Side-chain swaps in a minibinder against a bacterial Lrp/AsnC family regulator

A helix-borne glutamate, the first of three in a row, was the most distinctive residue of this site on a bacterial Lrp/AsnC family transcriptional regulator. Nearby lay methionine, leucine, isoleucine and tyrosine side chains, and facing them was a 69-residue, two-helix minibinder.

Target sequence: MLDDTDKKIIKELKQDGRITMKELGERVHLTGQATANRVLKLEEEGIIEGYTIRMNRQKAGDTVQAFIHIFTKTKDHDPLMQFMDGHRNVILNSYRISGEGCYLIEVAFPSNTELDQFLQELIRHANYRVSIVISKQI

Starting binder: SDEEYRDYLGRYQLAAKRAEELVGEYRAALSRVLKKGSATDAERAEVISLYQKANRMKRFAPSYKRALQ

Folding the sequences together gives this model.
Amino acid sequence: MLDDTDKKIIKELKQDGRITMKELGERVHLTGQATANRVLKLEEEGIIEGYTIRMNRQKAGDTVQAFIHIFTKTKDHDPLMQFMDGHRNVILNSYRISGEGCYLIEVAFPSNTELDQFLQELIRHANYRVSIVISKQI
Amino acid sequence: SDEEYRDYLGRYQLAAKRAEELVGEYRAALSRVLKKGSATDAERAEVISLYQKANRMKRFAPSYKRALQ
Repeated sequence: MLDDTDKKIIKELKQDGRITMKELGERVHLTGQATANRVLKLEEEGIIEGYTIRMNRQKAGDTVQAFIHIFTKTKDHDPLMQFMDGHRNVILNSYRISGEGCYLIEVAFPSNTELDQFLQELIRHANYRVSIVISKQI
Repeated sequence: SDEEYRDYLGRYQLAAKRAEELVGEYRAALSRVLKKGSATDAERAEVISLYQKANRMKRFAPSYKRALQ
């Protein structure tokens, strides 16, 4: 169960994942050891799933970002799942969704050429609707 | 810095110790179930939970060690 101290710990770690337990403890009014024990518990319970980086996709060479709604053509989703599994390197997020589509994916590509190639293969397994990201608001 | 190194080393040691404890708890819980020849829903949930927690801790311990490099 998350108390207010745990919520603040998570907030601070989201802003600076490399913060020391001593400094984090100062911010949440705990000793470094008490803070480390709380963080370990959040990790053990799976509330903290891991530590990673935020990436500037454009500076890393992925200048085209898009969201793709995927509408399956048949009940057999295995070919689509195999296709998506083979493209994990460009799929940033993938969700099974309710409503109009079956899946929603977020993708990033170096150019429109690679996006087009992806879509030419995707259409073999599913219909789709693409929304190109113009700018990231937040 | 030396403070950052000591901090990451401490977190690595804590996570590694916890992983070993969880593996021991998992093995004990599993052994009790196997001795009985059956498991309640609660016993199955405990075994699965301990296994998952142990695996999570095993993943975090190396992450802290690599951050030192």

All structures and outcomes here were computed, and none was confirmed by experiment. Each mutant was made from the best design so far, the incumbent, and compared with it. Residues belong to the binder unless marked as the target's.

1. Lys58Arg changed a helix 2 residue that had no lasting contact with the target. Predicted affinity was about the same, and the starting design remained the incumbent. Arginine found no partner either, so keeping the charge at this position probably altered little.

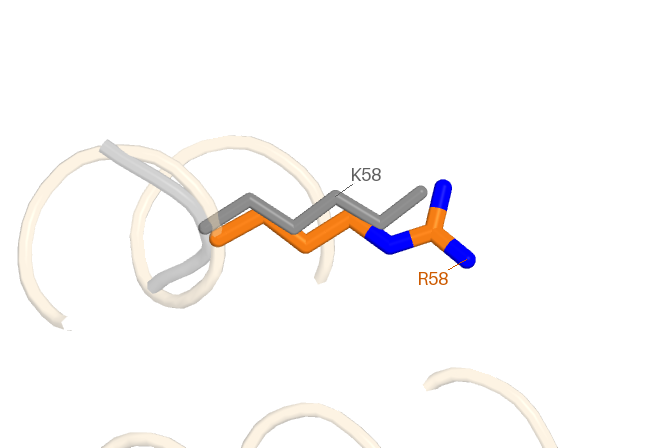
Lys58Arg, with the old side chain in gray and the new one in orange; target residues, blue in these close-ups, are too distant to appear. The close-ups each come from a single predicted structure, whose polar contacts are dashed; the description keeps to bonds found in a majority of the models.

2. Glu4Asp, Tyr8Ile, Leu14Ile and Phe60Leu came together. On helix 1, Glu4 and Tyr8 had grazed target Thr20 and Arg18 respectively, and Leu14 had rested on target Ala36 and Leu40. On helix 2, Phe60 had lain against target Glu43, Ile48, Gly50 and Tyr51. The modelled interaction got weaker, and the mutant was dropped. It could not be placed reliably on the target. Reshaping the hydrophobic contacts at 14 and 60 was a plausible cause, though neither swap was isolated.

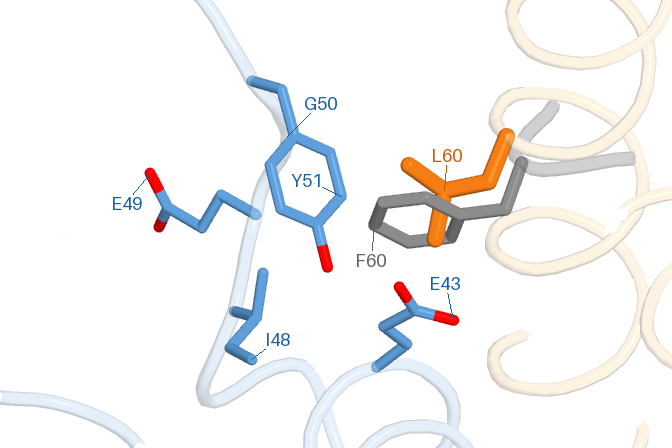
Phe60Leu beside target Glu43, Ile48, Glu49, Gly50 and Tyr51.

3. Pro62Ala replaced a helix 2 proline that made no steady contact. Predicted affinity was much higher, and this mutant became the incumbent. Alanine did not engage the target either, so direct contacts did not explain the gain. Proline lacks the backbone NH needed for helical hydrogen bonding, and removing it may have steadied the stretch carrying Phe60 and Tyr64.

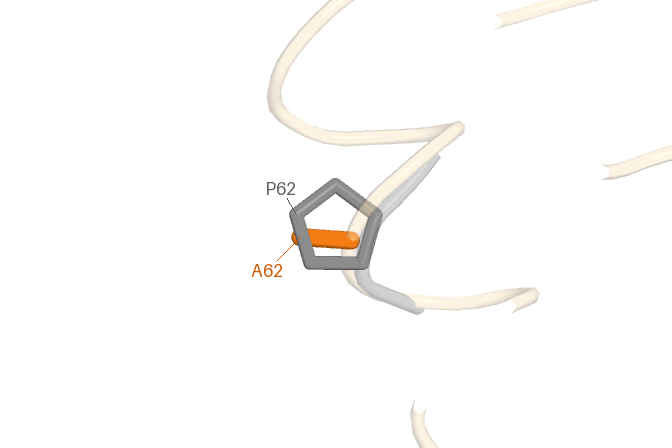
Pro62Ala, with no target residue near enough to draw.

4. This mutant combined Glu4Leu, Asp7His, Tyr8Phe and Lys53Arg. Glu4 and Tyr8 had only brushed the target, whereas Asp7 had leaned on target Thr20 and Met21 and hydrogen-bonded to the latter's backbone. Lys53, on helix 2, had touched target Glu44 and formed a salt bridge with target Glu45. Predicted binding hardly moved, so the incumbent stayed. Leu4 grazed target Arg18, Phe8 lost contact, His7 kept the packing without the hydrogen bond, and Arg53 bridged to target Glu44 instead. Arg11 traded its bond to target Tyr51 for one to the backbone of target Ala36 and gained contact with target Val39. Gains and losses may have cancelled.

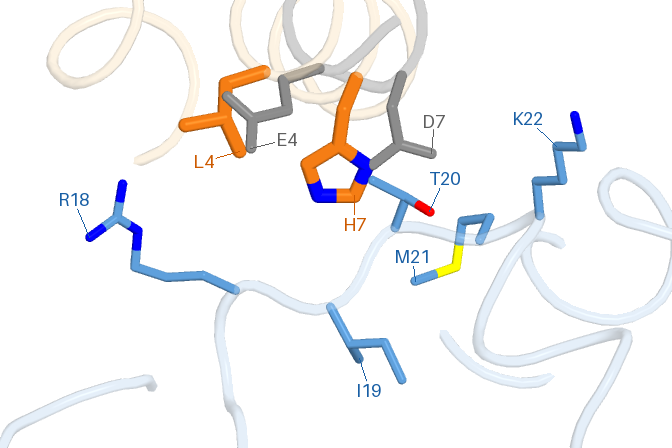
Asp7His and Glu4Leu near the target stretch from Arg18 to Lys22.

5. Glu3Asn, Ala15Ser and Gly24Pro on helix 1 accompanied Leu68Thr on helix 2. Glu3 had skimmed target Thr20 and Lys22, Ala15 had just reached target Leu40, and the others had no regular partner. The set was predicted to strengthen binding, and all four swaps were carried forward. Ser15 still just reached target Leu40, while the other new residues made no persistent contact. The contacts offered no explanation, and no single swap could be credited.

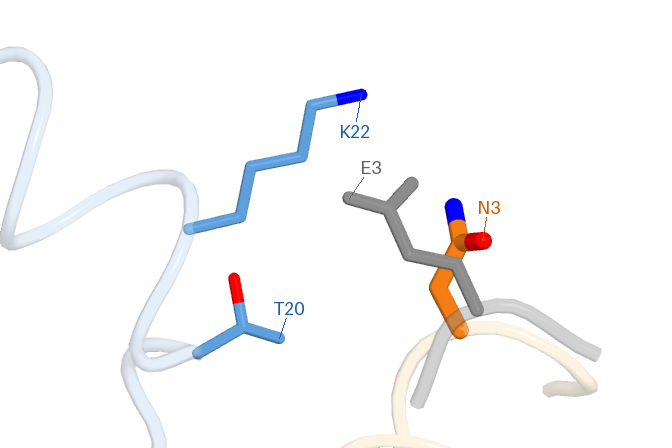
Glu3Asn with target Thr20 and Lys22.

6. Asn3Glu and Ser15Ala, both reversions, were joined by Asp7Asn and Arg32Lys. Asp7 had held target Thr20 and Met21, Ser15 had grazed target Leu40, and Asn3 and Arg32 had stood clear. The modelled interaction was essentially unchanged, and nothing was kept. Glu3 and Asn7 both rested on target Thr20, and Asn7 retained the bond to the backbone of target Met21. A neutral amide could apparently stand in for aspartate, at least in this company.

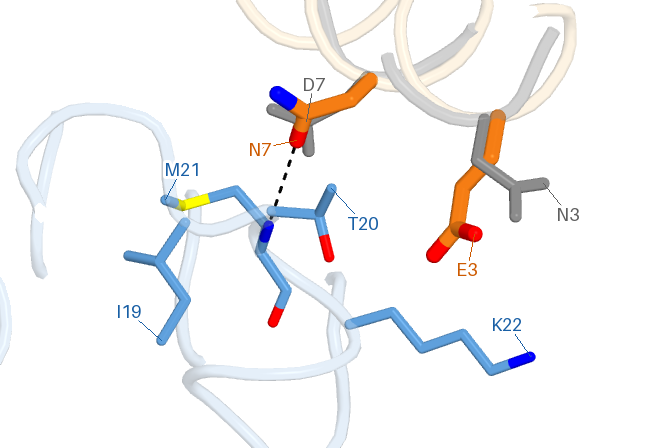
Asp7Asn and Asn3Glu beside target Ile19, Thr20, Met21 and Lys22.

7. Asp7Ser, Arg18Ser, Lys53Asn and Phe60Arg spanned both helices. Binder Arg18, on helix 1, had lain across target Leu40 and formed a salt bridge with target Glu44. Asp7 had bonded to target Met21, Lys53 had paired with target Glu45, and Phe60 had covered the patch around target Ile48. Predicted affinity was far lower, and the incumbent stood. No dependable binding arrangement emerged, probably because polar anchors and aromatic packing were removed together.

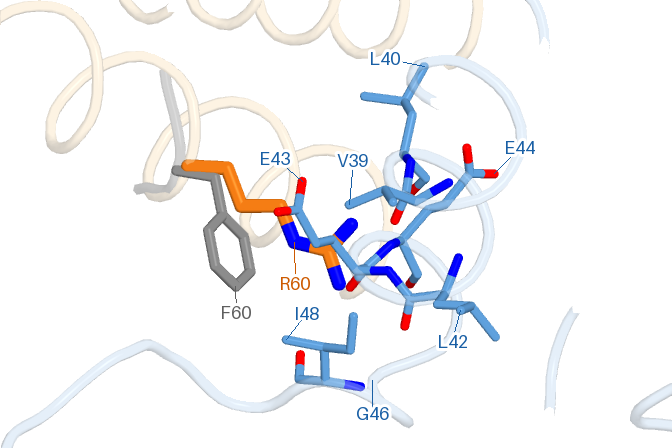
Phe60Arg, overlaid on the incumbent's pose, with target residues including Leu40, Glu43, Glu44 and Ile48.

8. Ser1Asp and Thr40Ser altered loops, while Glu4Asp and Glu20Asp altered helix 1. Of the old residues only Glu4 had reached the target, lightly, at target Arg18. The swaps left predicted affinity about level and were not adopted. Asp4 brushed target Thr20 and the rest stayed uninvolved, as might be expected of mostly conservative changes outside the central interface.

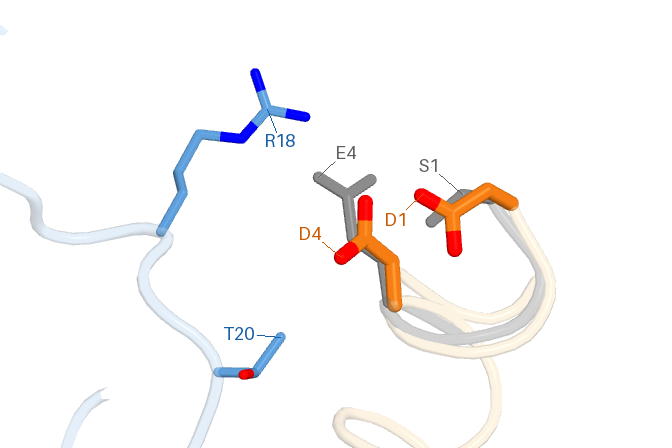
Glu4Asp and Ser1Asp with target Arg18 and Thr20.

9. Arg11Tyr, Arg18His, Arg59Asn and Phe60Gln were tried as a group. Arg11, on helix 1, had touched target Met21, formed a salt bridge with target Glu43 and hydrogen-bonded to target Tyr51. Arg18 had paired with target Glu44, Arg59 had bonded to the backbone of target Glu49, and Phe60 had sat against that same loop. The modelled interaction got much weaker, and the group was discarded. The binder's placement became uncertain. Stripping arginines from a face opposite glutamates likely contributed, as did losing the phenyl ring.

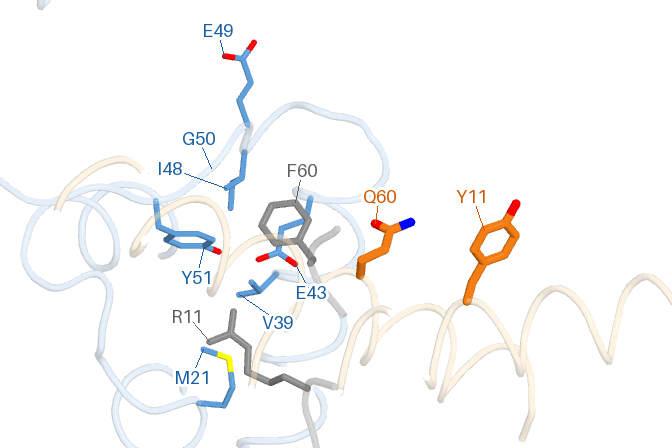
Phe60Gln and Arg11Tyr among target residues including Met21, Glu43, Ile48 and Tyr51.

10. Arg18Ile changed only the residue that had covered target Leu40 and bridged to target Glu44. It was predicted to weaken binding and was not kept. Isoleucine still met target Leu40 but lost target Glu44, and both Leu14 and Leu22 lost their packing against the target. Arginine seemed to suit this spot because its long stem could cover a leucine while its charged tip reached a glutamate.

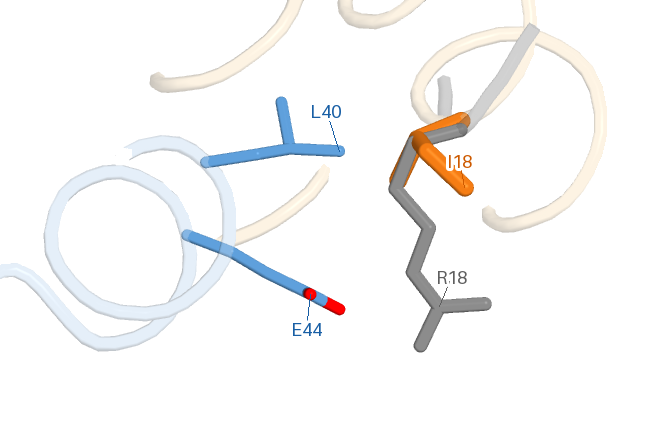
Arg18Ile opposite target Leu40 and Glu44.

11. Arg59Lys exchanged the helix 2 residue bonded to the backbone of target Glu49. There was no appreciable change in predicted affinity, and Arg59 stayed. Lysine made the same bond, suggesting that the guanidinium group was not specifically needed.

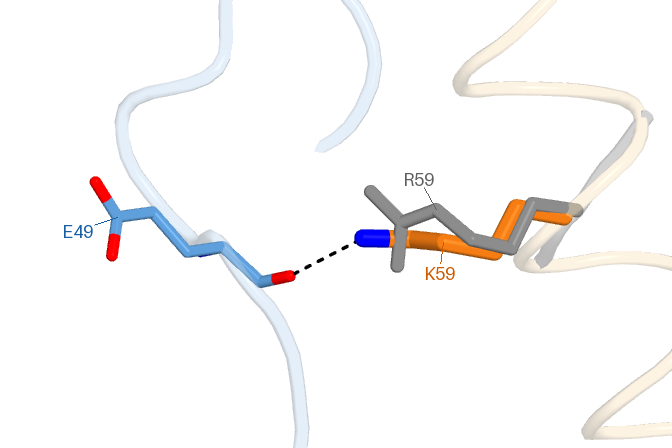
Arg59Lys next to target Glu49.

12. Asp7Ile, Ser15Ala, Arg18Val and Arg59Lys followed. Asp7 had bonded to target Met21, Ser15 had skimmed target Leu40, Arg18 had bridged to target Glu44, and Arg59 had bonded to target Glu49. Predicted affinity came out much lower, leaving the incumbent in place. Ile7 retained only target Thr20 and Val18 only target Leu40, while Leu14 lost target Ala36 and Leu22 lost target Glu44. Ala15 and Lys59 preserved their contacts and had been tolerated earlier, so suspicion fell on the β-branched, nonpolar residues at 7 and 18.

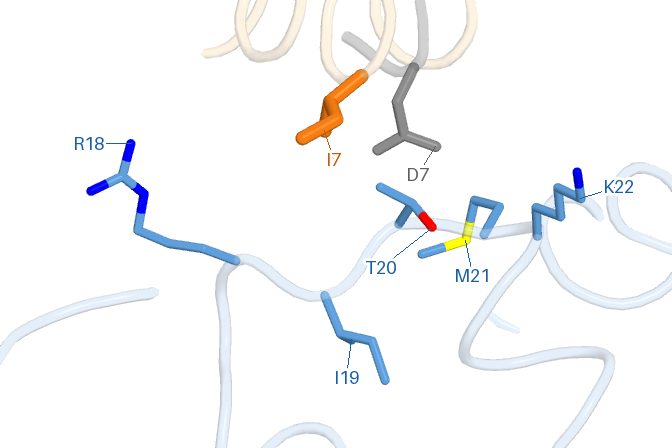
Asp7Ile alongside target residues Arg18 through Lys22.

13. Arg56Gly changed a helix 2 residue that had hydrogen-bonded to the backbone of target Glu44 and rested against target Gly46. This swap was predicted to weaken binding greatly and was rejected. No trustworthy pose was found. Glycine probably both removed those contacts and loosened the helix.

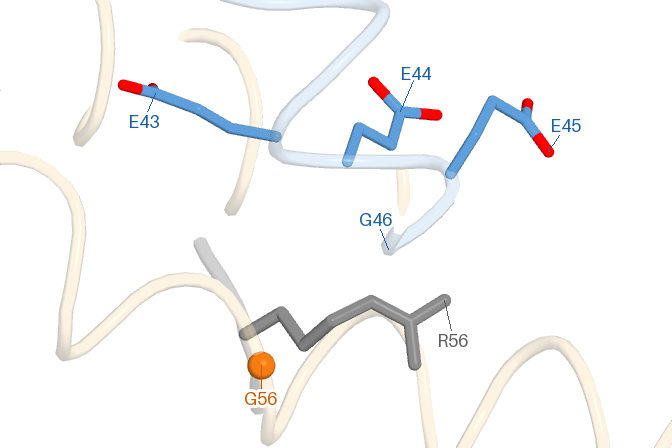
Arg56Gly, overlaid on the incumbent's pose, with target Glu43, Glu44, Glu45 and Gly46.

14. Phe60Lys replaced the ring lying on target Glu43, Ile48, Gly50 and Tyr51. The modelled interaction got weaker, so phenylalanine remained. Lysine touched target Glu43 and bonded to the backbone of target Glu49, but Arg59 lost its own bond there and Leu14 came off target Leu40. A flexible cation apparently could not replace a broad aromatic face, consistent with the mutants carrying leucine, arginine or glutamine here.

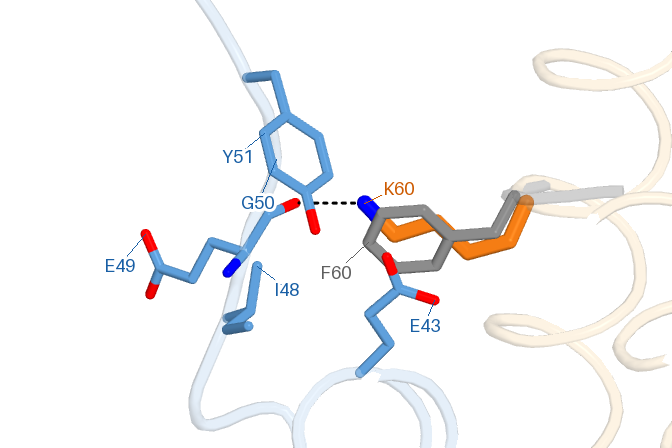
Phe60Lys with target Glu43 and the target stretch from Ile48 to Tyr51.

15. Arg32Lys, now alone, affected a helix 1 position with no stable target partner. Predicted binding was much as before, and the incumbent was retained. Lys32 stayed out of the interface too, which probably explained the result, although Phe60 picked up a contact with target Glu49.

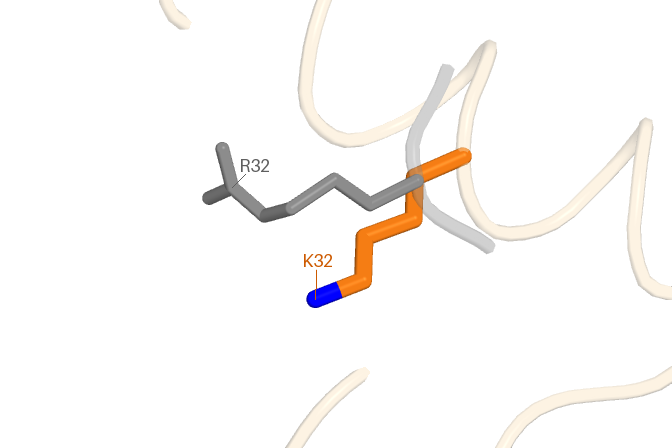
Arg32Lys, with no target residue within drawing range.

16. Arg56Glu reversed the charge of the residue that had met the target's Glu44 backbone and Gly46. Predicted affinity was lower, and the swap was set aside. Glutamate merely grazed target Glu43. Its carboxylate could not donate the hydrogen bond and was presumably repelled by the acidic surface. The loss was smaller than with glycine, perhaps because glutamate better preserved the helix.

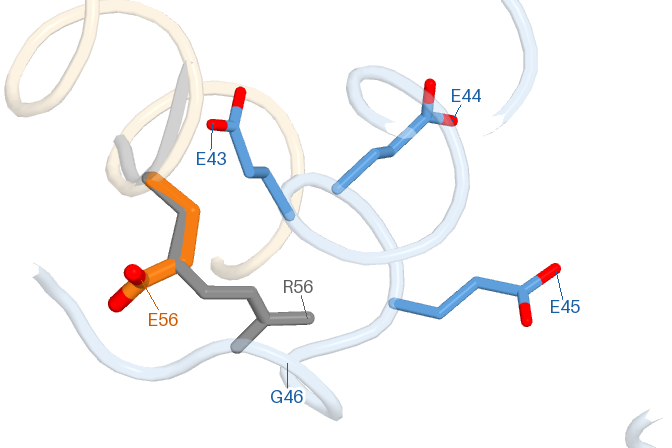
Arg56Glu facing target Glu43, Glu44, Glu45 and Gly46.

17. Arg11Ile altered the residue linking target Met21, Glu43 and Tyr51. The modelled interaction became far weaker, and Arg11 was retained. Isoleucine nestled against target Met21 and Ala36 but made neither the salt bridge nor the hydrogen bond. Leu14 lost target Ala36, while Arg56 gained a bond to the backbone of target Glu43. Nonpolar packing seemed a poor substitute for arginine's polar network.

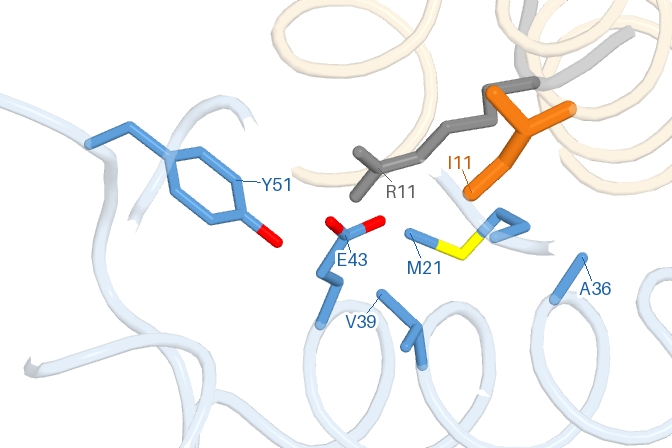
Arg11Ile among target Met21, Ala36, Val39, Glu43 and Tyr51.

18. Glu4Lys, Asp7Pro, Leu22Phe and Arg59Lys were combined. Glu4 had brushed target Arg18, Asp7 had held target Thr20 and Met21, Leu22 had leaned on target Glu44, and Arg59 had bonded to target Glu49. The combination was predicted to weaken binding sharply and was dropped. Phe22 and Lys59 kept their predecessors' contacts, but Lys4 and Pro7 had no steady ones. Proline was the likeliest culprit, removing an anchor and perhaps distorting helix 1, though it was not tested alone.

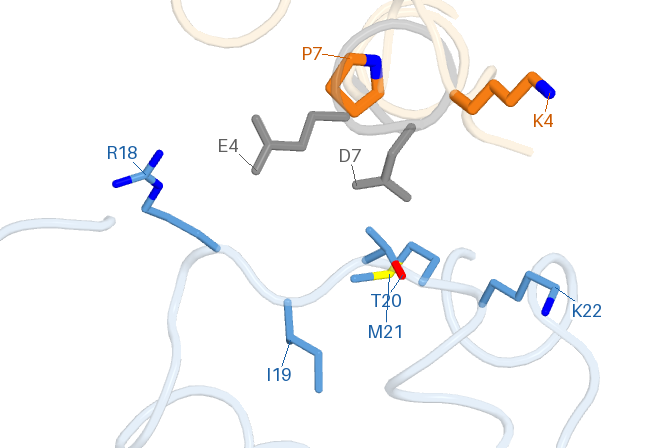
Asp7Pro and Glu4Lys near target Arg18, Ile19, Thr20, Met21 and Lys22.

19. Ser15Ala was joined by Lys58Phe, Tyr64Phe and Thr68Met on helix 2. Tyr64 had pressed against target Glu43 and hydrogen-bonded to it, Ser15 had grazed target Leu40, and the others had no consistent contact. Predicted affinity stayed about the same, as did the incumbent. Phe64 lay against target Glu43 and Tyr51 without the hydrogen bond, and Leu22 lost target Glu44. The added ring contact may have offset those losses.

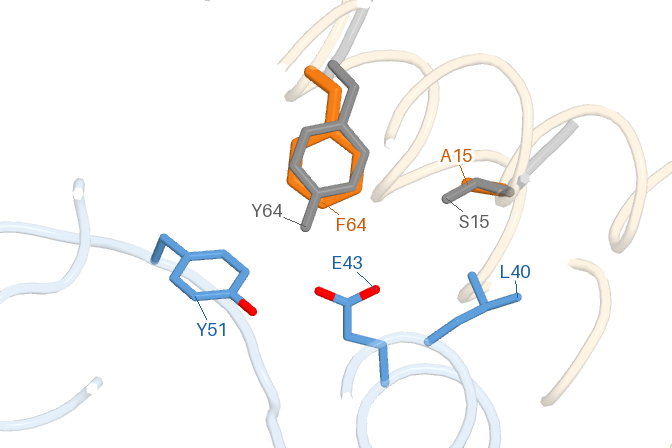
Tyr64Phe and Ser15Ala with target Leu40, Glu43 and Tyr51.

The best design overall was mutant 5, carrying Pro62Ala along with Glu3Asn, Ala15Ser, Gly24Pro and Leu68Thr. Its predicted affinity was far higher than the starting binder's, and its interface was modelled with confidence. It kept the main original contacts and added the Arg59 bond to target Glu49 and packing of Tyr64 against target Glu43.

Final binder: SDNEYRDYLGRYQLSAKRAEELVPEYRAALSRVLKKGSATDAERAEVISLYQKANRMKRFAASYKRATQ

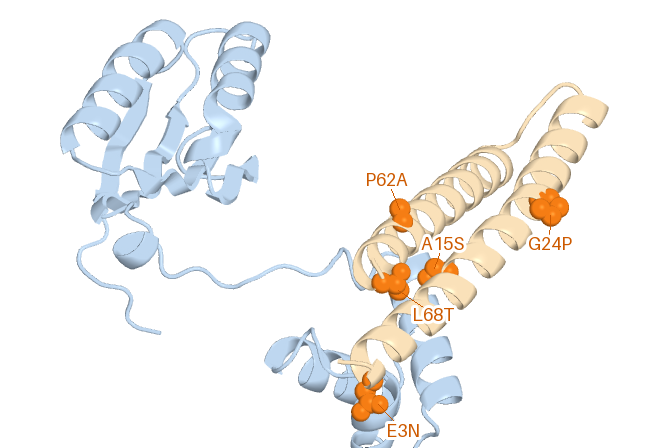
The whole final complex, with the target in pale blue, the binder in pale orange and side chains that differ from the start as orange spheres.

The predictions favored a binder that met the target's glutamates with long, positively charged side chains. Single swaps supported Arg11 at target Glu43 and Tyr51, Arg18 across target Leu40 and Glu44, and Arg56 at the backbone of target Glu44. They also supported the aromatic Phe60 against the target loop from Ile48 to Tyr51. Less direct evidence favored Leu14 over target Ala36 and Leu40, and aspartate, asparagine or histidine at position 7 beside target Thr20 and Met21. Position 59 accepted lysine, and within larger sets position 53 accepted arginine and position 64 phenylalanine.

The predictions disfavored β-branched nonpolar residues at 11 and 18, glycine or glutamate at 56, loss of the ring at 60, and probably isoleucine or proline at 7. They also strongly preferred alanine to proline at 62, suggesting that a regular helix behind the contact residues mattered alongside the contacts themselves.